Nanobody variants against a DUF1905 domain-containing protein

Target, a DUF1905 domain-containing protein from Actinomycetes: MTHDASARSVDDEDDFEEFTFRARLQSDSDNAGAWTVVVWPGSYELLGSRMPVKVAGTVDDMPVSTSVLPFGDGAHMLPLRADVRRRLAARGTHLGDEVAVRLHRR

Starting nanobody: EVQLVESGGGLVQPGRSLTLSCAASGFTLSFYGMGWYRQAPGKQRELVAAIADDVIDYADSVKGRFTISRDNAKNSIYLQMNSLRPEDTALYYCARSSLSSNIRVSVWGQGTQVTVSS

Modelled complex:
């Protein structure tokens, strides 16, 4: 058991909840340099939605503000813009490396 | 049946404009990440523009010249291509994001050719 969230939902205050997870940087192998993503397993249940959801937060302390996109199998993906990927690479974090993600709904 | 159909490609002179269209059937386009990709001869397929909800991103080579848009009522996306250059010559594809645990594109169109020649 990695992380527990309250079994009971609260109304609008769930929209301010911060989510934390670790995931590996992945790329779309069909399109070099286009998207680097992290996959958020179980996010459909956590967010209560299979739609794009606007989020803000950090990836290894790098600020991000974007939408997580439906990915399938109960998960969203967080696409990382090329500038974020370049900054991670400059710090020694590359494809296949694990990053810490902190997100909240915005 | 899930399908994507591109149209609007053609032969144009440098500096001219084209609008590409992609009509989706069999699914609701606005629920997915959608994109325009291109592949020039001898090159890898590359993302040109992507849209998910209100988040849009472009390849650096097309920023300021290309605009992606979405019309939910027509279940379609578009690519407005201005100030075309010979290096924009490619087969252009519309694509939908994967529904699986991988990040691969799950649905491709057949492509529409854009040729920019003086």
């Amino acid at each position: 058991m990695t992380h527990d969230a309250s079994a009971r939902s609260v109304d609008d205050e769930d929209d301010f909840e911060e989510f934390t997870f670790r995931a590996r940087l992945q790329s779309d192998s069909d399109n070099a340099g286009a998207w680097t993503v992290v996959v958020w397993p179980g996010s459909y249940e956590l967010l209560g939605s299979r739609m794009p959801v606007k989020v803000a937060g950090t990836v290894d302390d790098m600020p991000v503000s974007t939408s997580v996109l439906p990915f399938g199998d109960g998960a969203h993906m967080l696409p990382l813009r090329a500038d974020v990927r370049r900054r991670l690479a400059a710090r020694g974090t590359h494809l296949g490396d694990e990053v810490a993600v902190r997100l909240h709904r915005r | 049946e899930v399908q994507l159909v591109e149209s609007g490609g053609g032969l144009v002179q440098p500096g001219r404009s084209l609008t590409l269209s992609c009509a989706a059937s069999g699914f609701t386009l606005s629920f997915y990440g959608m994109g325009w990709y291109r592949q020039a001869p001898g090159k890898q397929r590359e993302l040109v523009a992507a849209i998910a909800d209100d988040v849009i991103d472009y390849a650096d080579s097309v920023k300021g010249r290309f605009t992606i848009s979405r019309d939910n009522a027509k279940n379609s996306i578009y690519l407005q291509m201005n100030s075309l250059r010979p290096e924009d010559t490619a087969l252009y594809y519309c694509a939908r994001s994967s529904l699986s645990s991988n990040i691969r594109v799950s649905v491709w169109g057949q492509g529409t050719q854009v040729t920019v020649s003086s």

The site combines a target loop spanning D28 to W35, strand residues including S67, L69, F71 and M77, and a basic patch at R81, R85 and R86. Numbering is sequential along each chain, with no antibody scheme. Every structure and outcome here is computed, and none is measured.

Initially, nanobody L47 and A50 lie against target W35, D57 rests on target R81, and I103 covers target Q26 to D28, V37 and F71. Nanobody D60 and R104 form salt bridges with target R86 and D30, respectively. Each variant is made from and compared with the incumbent, the best design so far. Substitutions always refer to the nanobody.

1. D57K+S100A+I103R ranks lower than the start and has no reliable pose. Lysine at 57 puts positive charge beside target R81, while arginine replaces a well-packed isoleucine. Either could hurt. S100 bonds to target F71 through backbone atoms, which alanine retains.

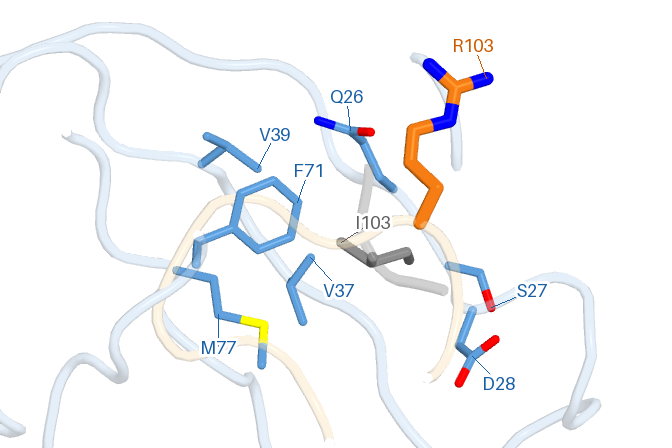
I103R on the earlier pose near target D28, V37 and F71, with the old side chain gray, the new orange and target residues blue. Here and below, any dashes link polar atoms that lie close in one sampled model; only those that persist from model to model count as bonds in the text.

2. D53M+D54R is predicted to bind more weakly. Both CDR2 aspartates only graze target K54 and S67, yet the variant cannot be placed with confidence. Losing negative charge near that lysine is a plausible cause.

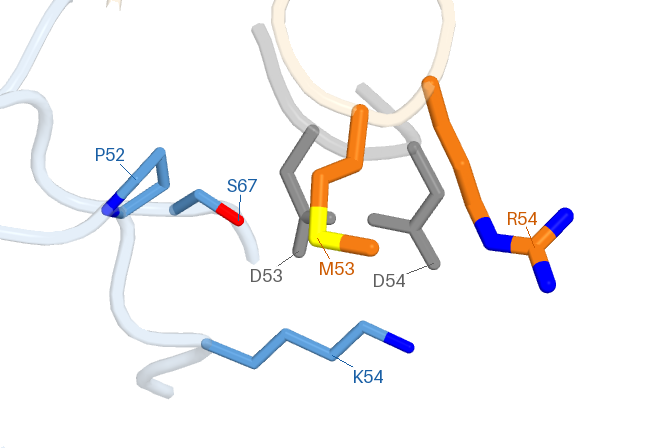
D53M+D54R on the earlier pose, beside target P52, K54 and S67.

3. F31L+N102L+I103S ranks about level with the start, which is kept. In a shifted pose, L102 lies against target W35, L69 and M77, and S103 hydrogen-bonds to the target W35 backbone. Position 31 loosens its hold on target M51, and S100 loses its bond to target F71, so gains and losses may cancel.

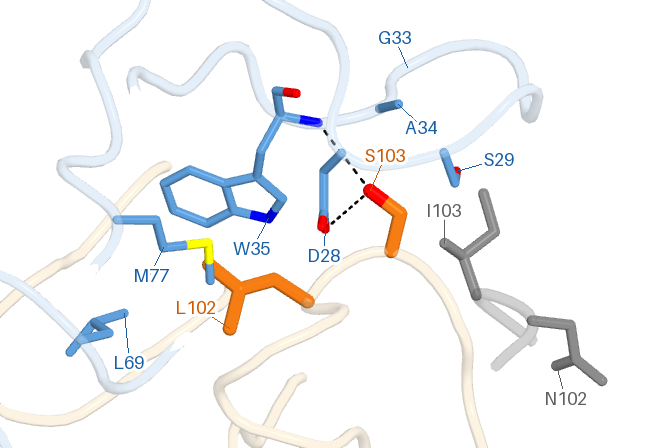
N102L+I103S near target D28, W35, L69 and M77, with the old binder laid onto the new pose.

4. V55A+I103R leaves the ranking essentially unchanged. The pose shifts, position 55 moves from target T66 to W35, and R103 finds no lasting partner. New hydrogen bonds from nanobody S97 and S98 to target D28 may offset the lost isoleucine packing and R104 salt bridge.

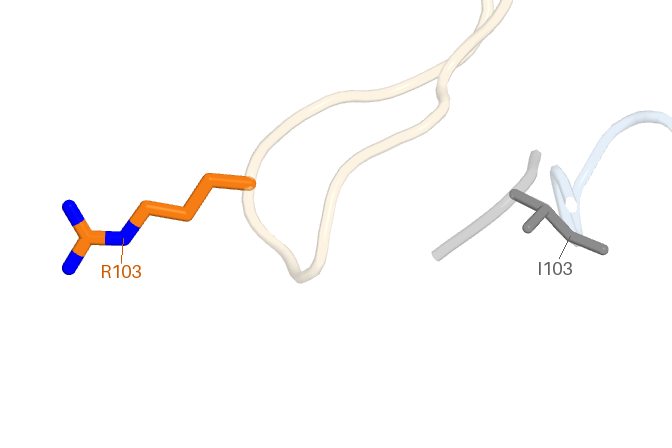
I103R with the old binder laid onto the new pose, and no target residue close enough to draw.

5. D54A+R104H ranks lower, with no dependable pose. It removes an acid near target K54 and the arginine paired with target D30. Histidine, shorter and mostly neutral, is unlikely to preserve that salt bridge.

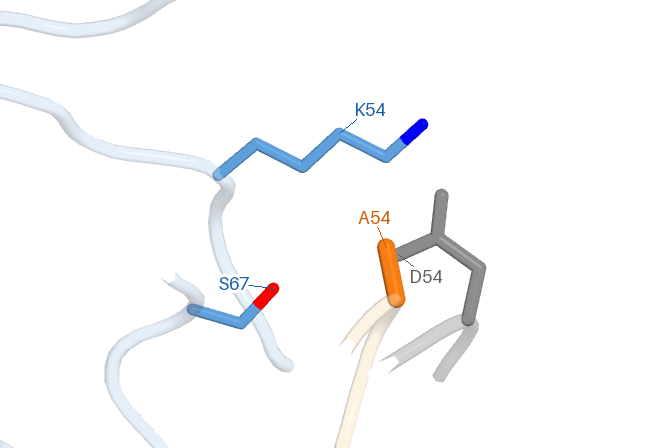
D54A on the earlier pose, beside target K54 and S67.

6. With S30F+D53M+S100L, predicted binding weakens. Three small polar residues, near target P52, K54 and F71 respectively, become larger and hydrophobic. Crowding or lost charge could be responsible, but the pose is too uncertain to tell.

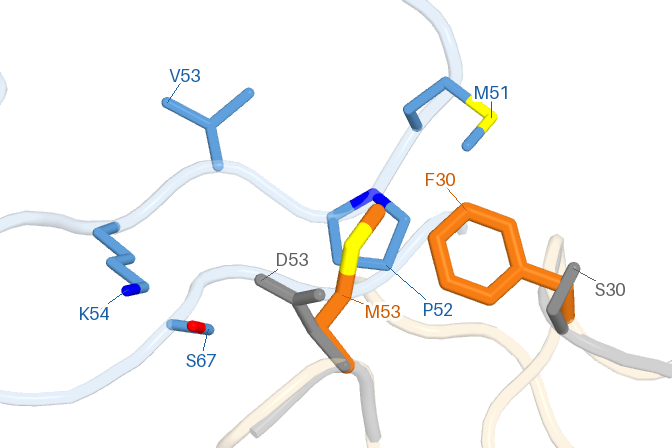
S30F+D53M on the earlier pose, near target M51, P52 and K54.

7. F31G+I103R+R104L roughly ties with the incumbent. Packing on target M51 disappears and R103 makes no stable contact, while L104 gives up the salt bridge and settles on target S27, D28 and V37. Leucine appears to take over part of the role of I103.

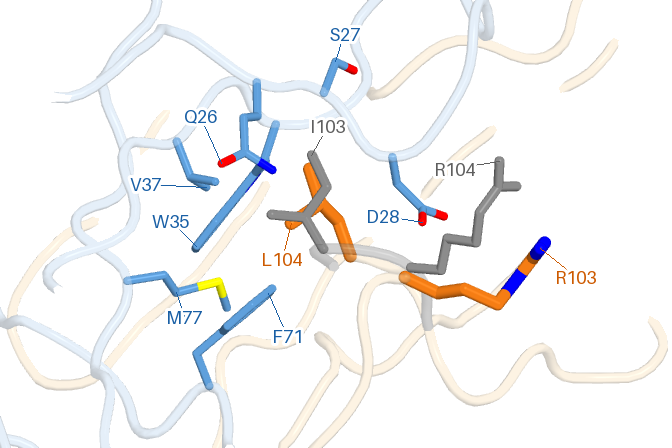
I103R+R104L near target S27, D28 and V37.

8. D57W+S98W+N102F ranks lower and yields no trustworthy pose. Large aromatics replace the acid on target R81 and two polar residues that skim target P70 and F71. The rings may not fit, and tryptophan cannot complement the arginine's charge as aspartate does.

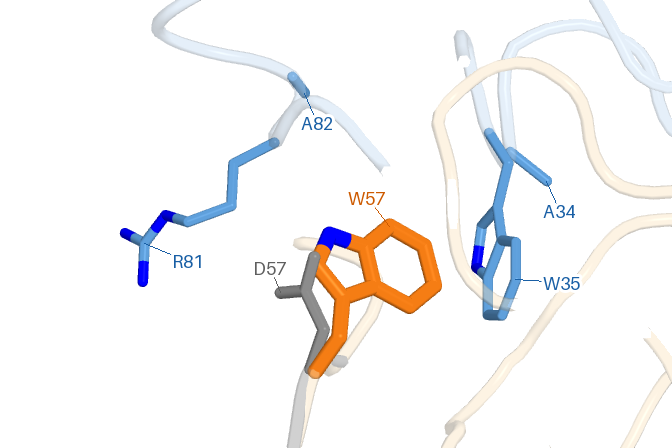
D57W on the earlier pose, among target A34, W35, R81 and A82.

9. Weaker binding is predicted for F31Q+D54L+I103K. The hydrophobic side chains on target M51 and V37 become polar or charged, and the acid near target K54 becomes hydrophobic. Each is a possible mismatch, though the new contacts are unresolved.

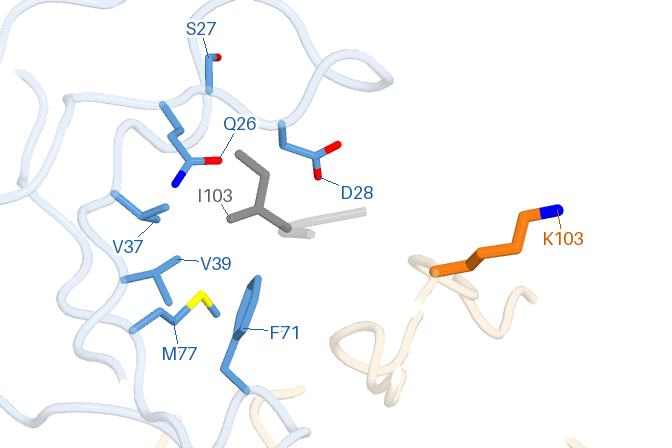
I103K on the earlier pose, near target D28, V37 and F71.

10. D53Y+S101L+R104N also ranks lower, without a settled pose. S101 has only slight contact with target F71 and D73. The loss may instead come from removing the charges that face target K54 and D30, but the effects are not separated.

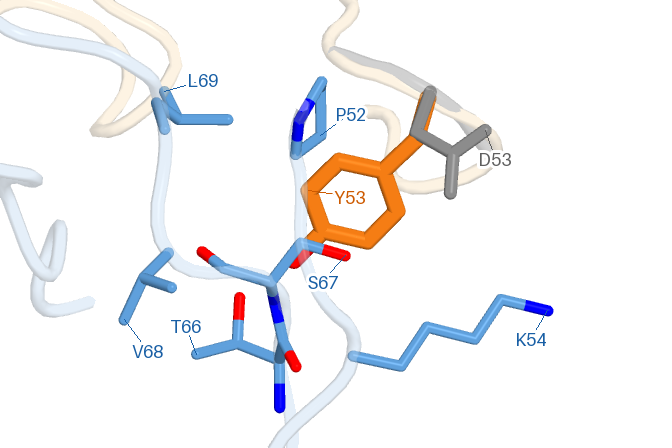
D53Y on the earlier pose, near target P52, K54, S67 and L69.

11. S30V+L99P+R104H is expected to bind more weakly, and its placement is uncertain. S30 and L99 only brush the target, at P52 and at F71 and G72. Proline may distort CDR3, while histidine probably forfeits the pairing with target D30.

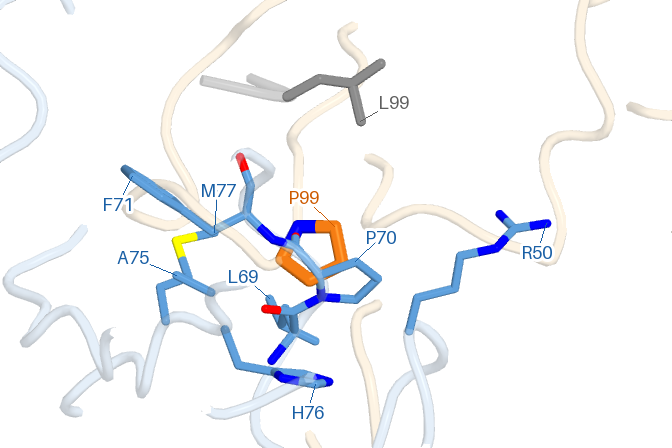
L99P on the earlier pose, near target P70, F71 and M77.

12. I103L+S106D makes no clear difference, so the start remains the incumbent. Of the isoleucine's target contacts, L103 keeps only V37. D106 has no persistent partner, and S100 loses its backbone bond to target F71. The contacts do not explain why the ranking holds.

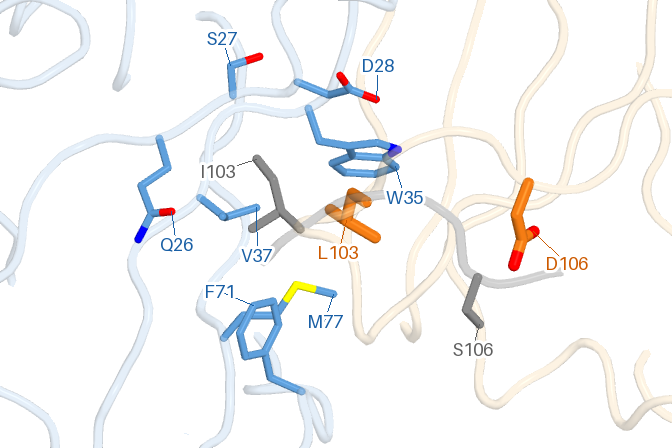
I103L+S106D, with target D28, W35, V37 and F71.

13. A50I+I56T+S101R ranks higher and becomes the incumbent. I50 offers a larger hydrophobic surface to target W35, T56 just reaches target R81, and R101 stays marginal near target F71 and D73. Elsewhere, nanobody Q44 meets target A32, and R104 and V105 engage target D28. The gain may be spread across these changes.

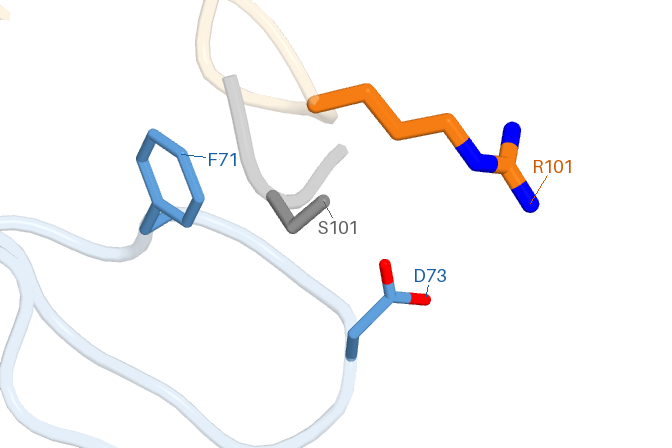
S101R beside target F71 and D73.

14. I51F+D54E+D57I ranks far lower, with no reliable pose. In the incumbent, D54 forms a salt bridge with target R106, while D57 lies on target R81 and hydrogen-bonds to the target A82 backbone. An isoleucine side chain cannot make that bond. Glutamate keeps the charge but alters its reach, and enlarging I51, which has no steady target contact, may disturb CDR2.

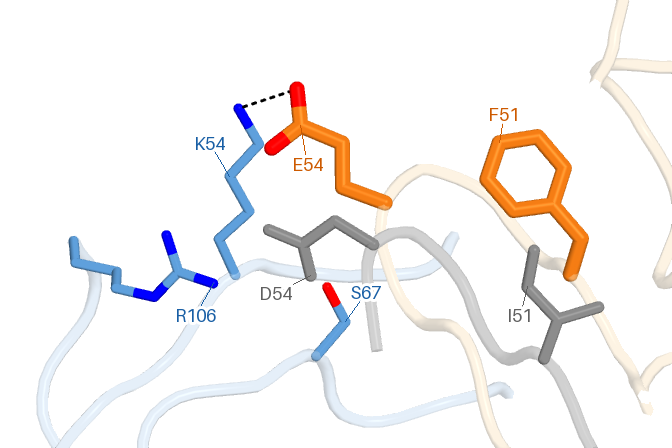
I51F+D54E, with target K54, S67 and R106.

15. R101S+I103L is predicted to bind more tightly and is carried forward. The pose shifts: L103 sits against target W35 and M77, and the restored S101 grazes target N31. Nanobody D53, D54 and V55 gain contacts with target P52, S67 and W35, respectively, while some framework contacts with target N31 and A32 are lost. Better seating of CDR2 may explain the gain.

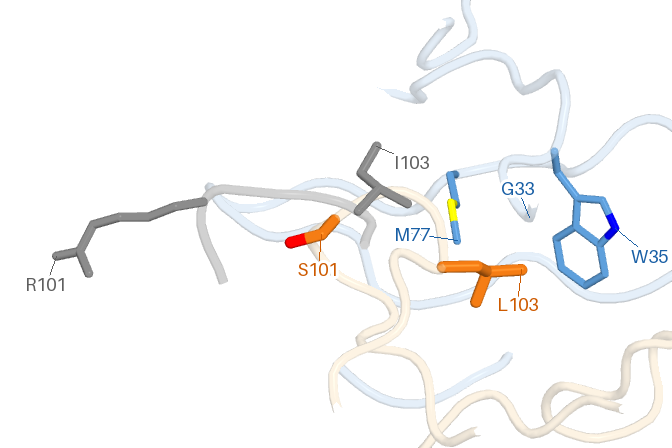
R101S+I103L near target G33, W35 and M77, with the old binder laid onto the new pose.

16. For I50A+N102G, predicted binding is far weaker and no confident placement emerges. Alanine shrinks the side chain on target W35. Glycine replaces an asparagine that rests on target A34 and hydrogen-bonds to target N31 and W35. Together they may loosen the grip on this loop.

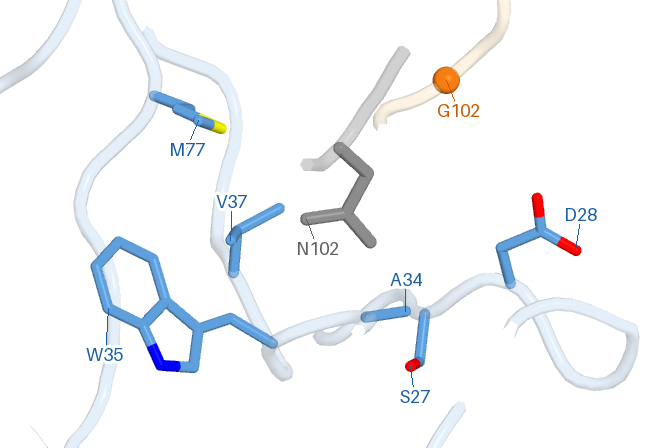
N102G on the earlier pose, near target D28, A34 and W35.

17. I50S+D53W+V55K ranks far lower and leaves the pose unresolved. Both I50 and V55 lie on target W35, with V55 also touching target S67 and P79, so polar replacements probably cost hydrophobic packing. Tryptophan at 53 likely disrupts the hydrogen bond to target S67.

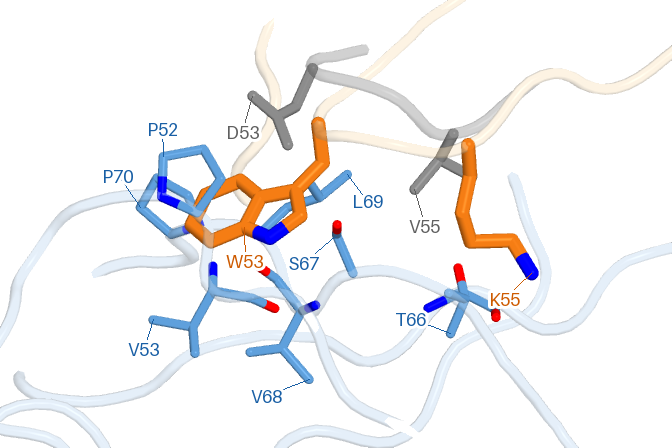
D53W+V55K on the earlier pose, near target P52, S67, L69 and P79.

18. I50A+T56I+N102G ranks lower. A50 still meets target W35, but position 56 loses its backbone bond to target R81, and G102 merely brushes target D28 and F71. The drop is smaller than in variant 16, which differs only in keeping T56, so the lost bond is a poor explanation.

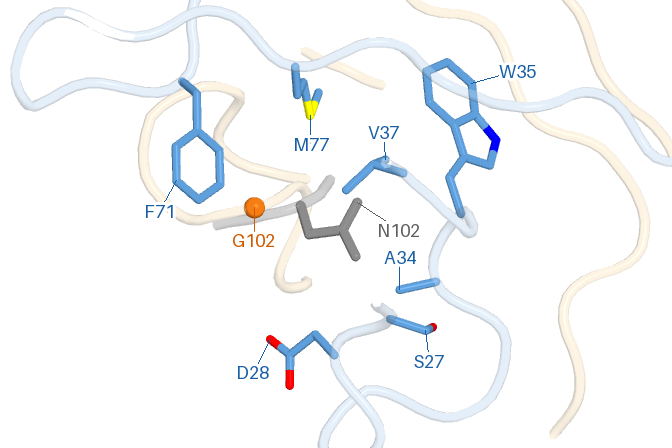
N102G near target D28, W35 and F71.

19. I50A+N102G+S106D ranks far higher and takes over as incumbent. A50 stays on target W35, and G102 makes only light contacts. Nanobody Y37 returns to target N31, and R45 and L47 form backbone-to-backbone hydrogen bonds with target A32, although D53 loses its bond to target S67 and D54 its salt bridge. Only S106D separates this from variant 16, so it accounts for the reversal in this background. D106 has no stable target contact, which suggests an indirect effect, perhaps on CDR3 conformation.

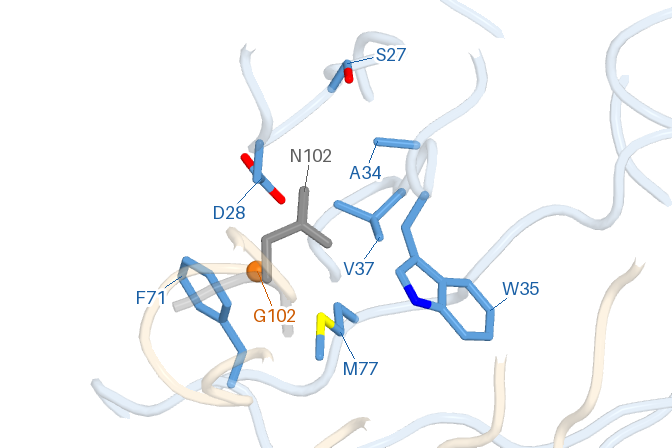
N102G near target D28, V37, F71 and M77.

Variant 19 is the best design overall. It carries I56T+N102G+I103L+S106D relative to the start and ranks far above it, with a moderately confident predicted interface.

Final nanobody: EVQLVESGGGLVQPGRSLTLSCAASGFTLSFYGMGWYRQAPGKQRELVAAIADDVTDYADSVKGRFTISRDNAKNSIYLQMNSLRPEDTALYYCARSSLSSGLRVDVWGQGTQVTVSS

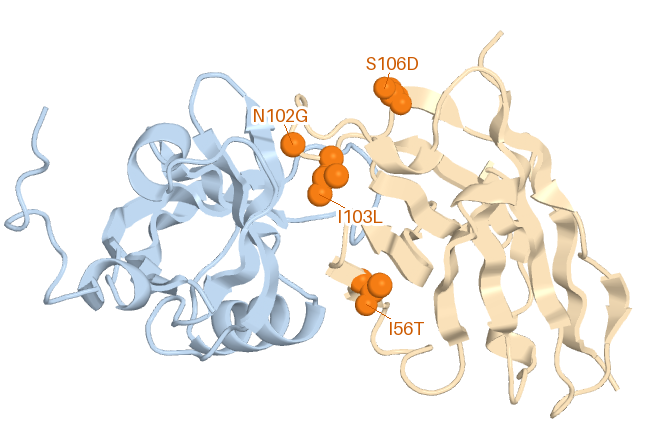
The final complex, with the target pale blue, the nanobody pale orange and side chains that differ from the start as orange spheres.

The predictions favor aliphatic packing around target W35, supplied by nanobody A50, V55 and L103, with L99 and L103 covering target M77. They also favor acids at the basic patch, where nanobody D57 and D60 pair with target R85 and R86. Small acidic side chains suit nanobody 53 and 54, near target P52 and S67. The framework contributes too, holding target N31 to A34 through aromatic Y37 and W108, the R45 backbone and L47.

Every variant replacing nanobody D53, D54 or D57 ranks lower, though always with other substitutions present, so these are best kept. The predictions likewise give no support to basic residues at 103 or to added aromatic bulk in the CDRs. Context matters in CDR3: A50 with G102 is favored only when D106 accompanies them, while I103L+S106D alone brings no predicted gain.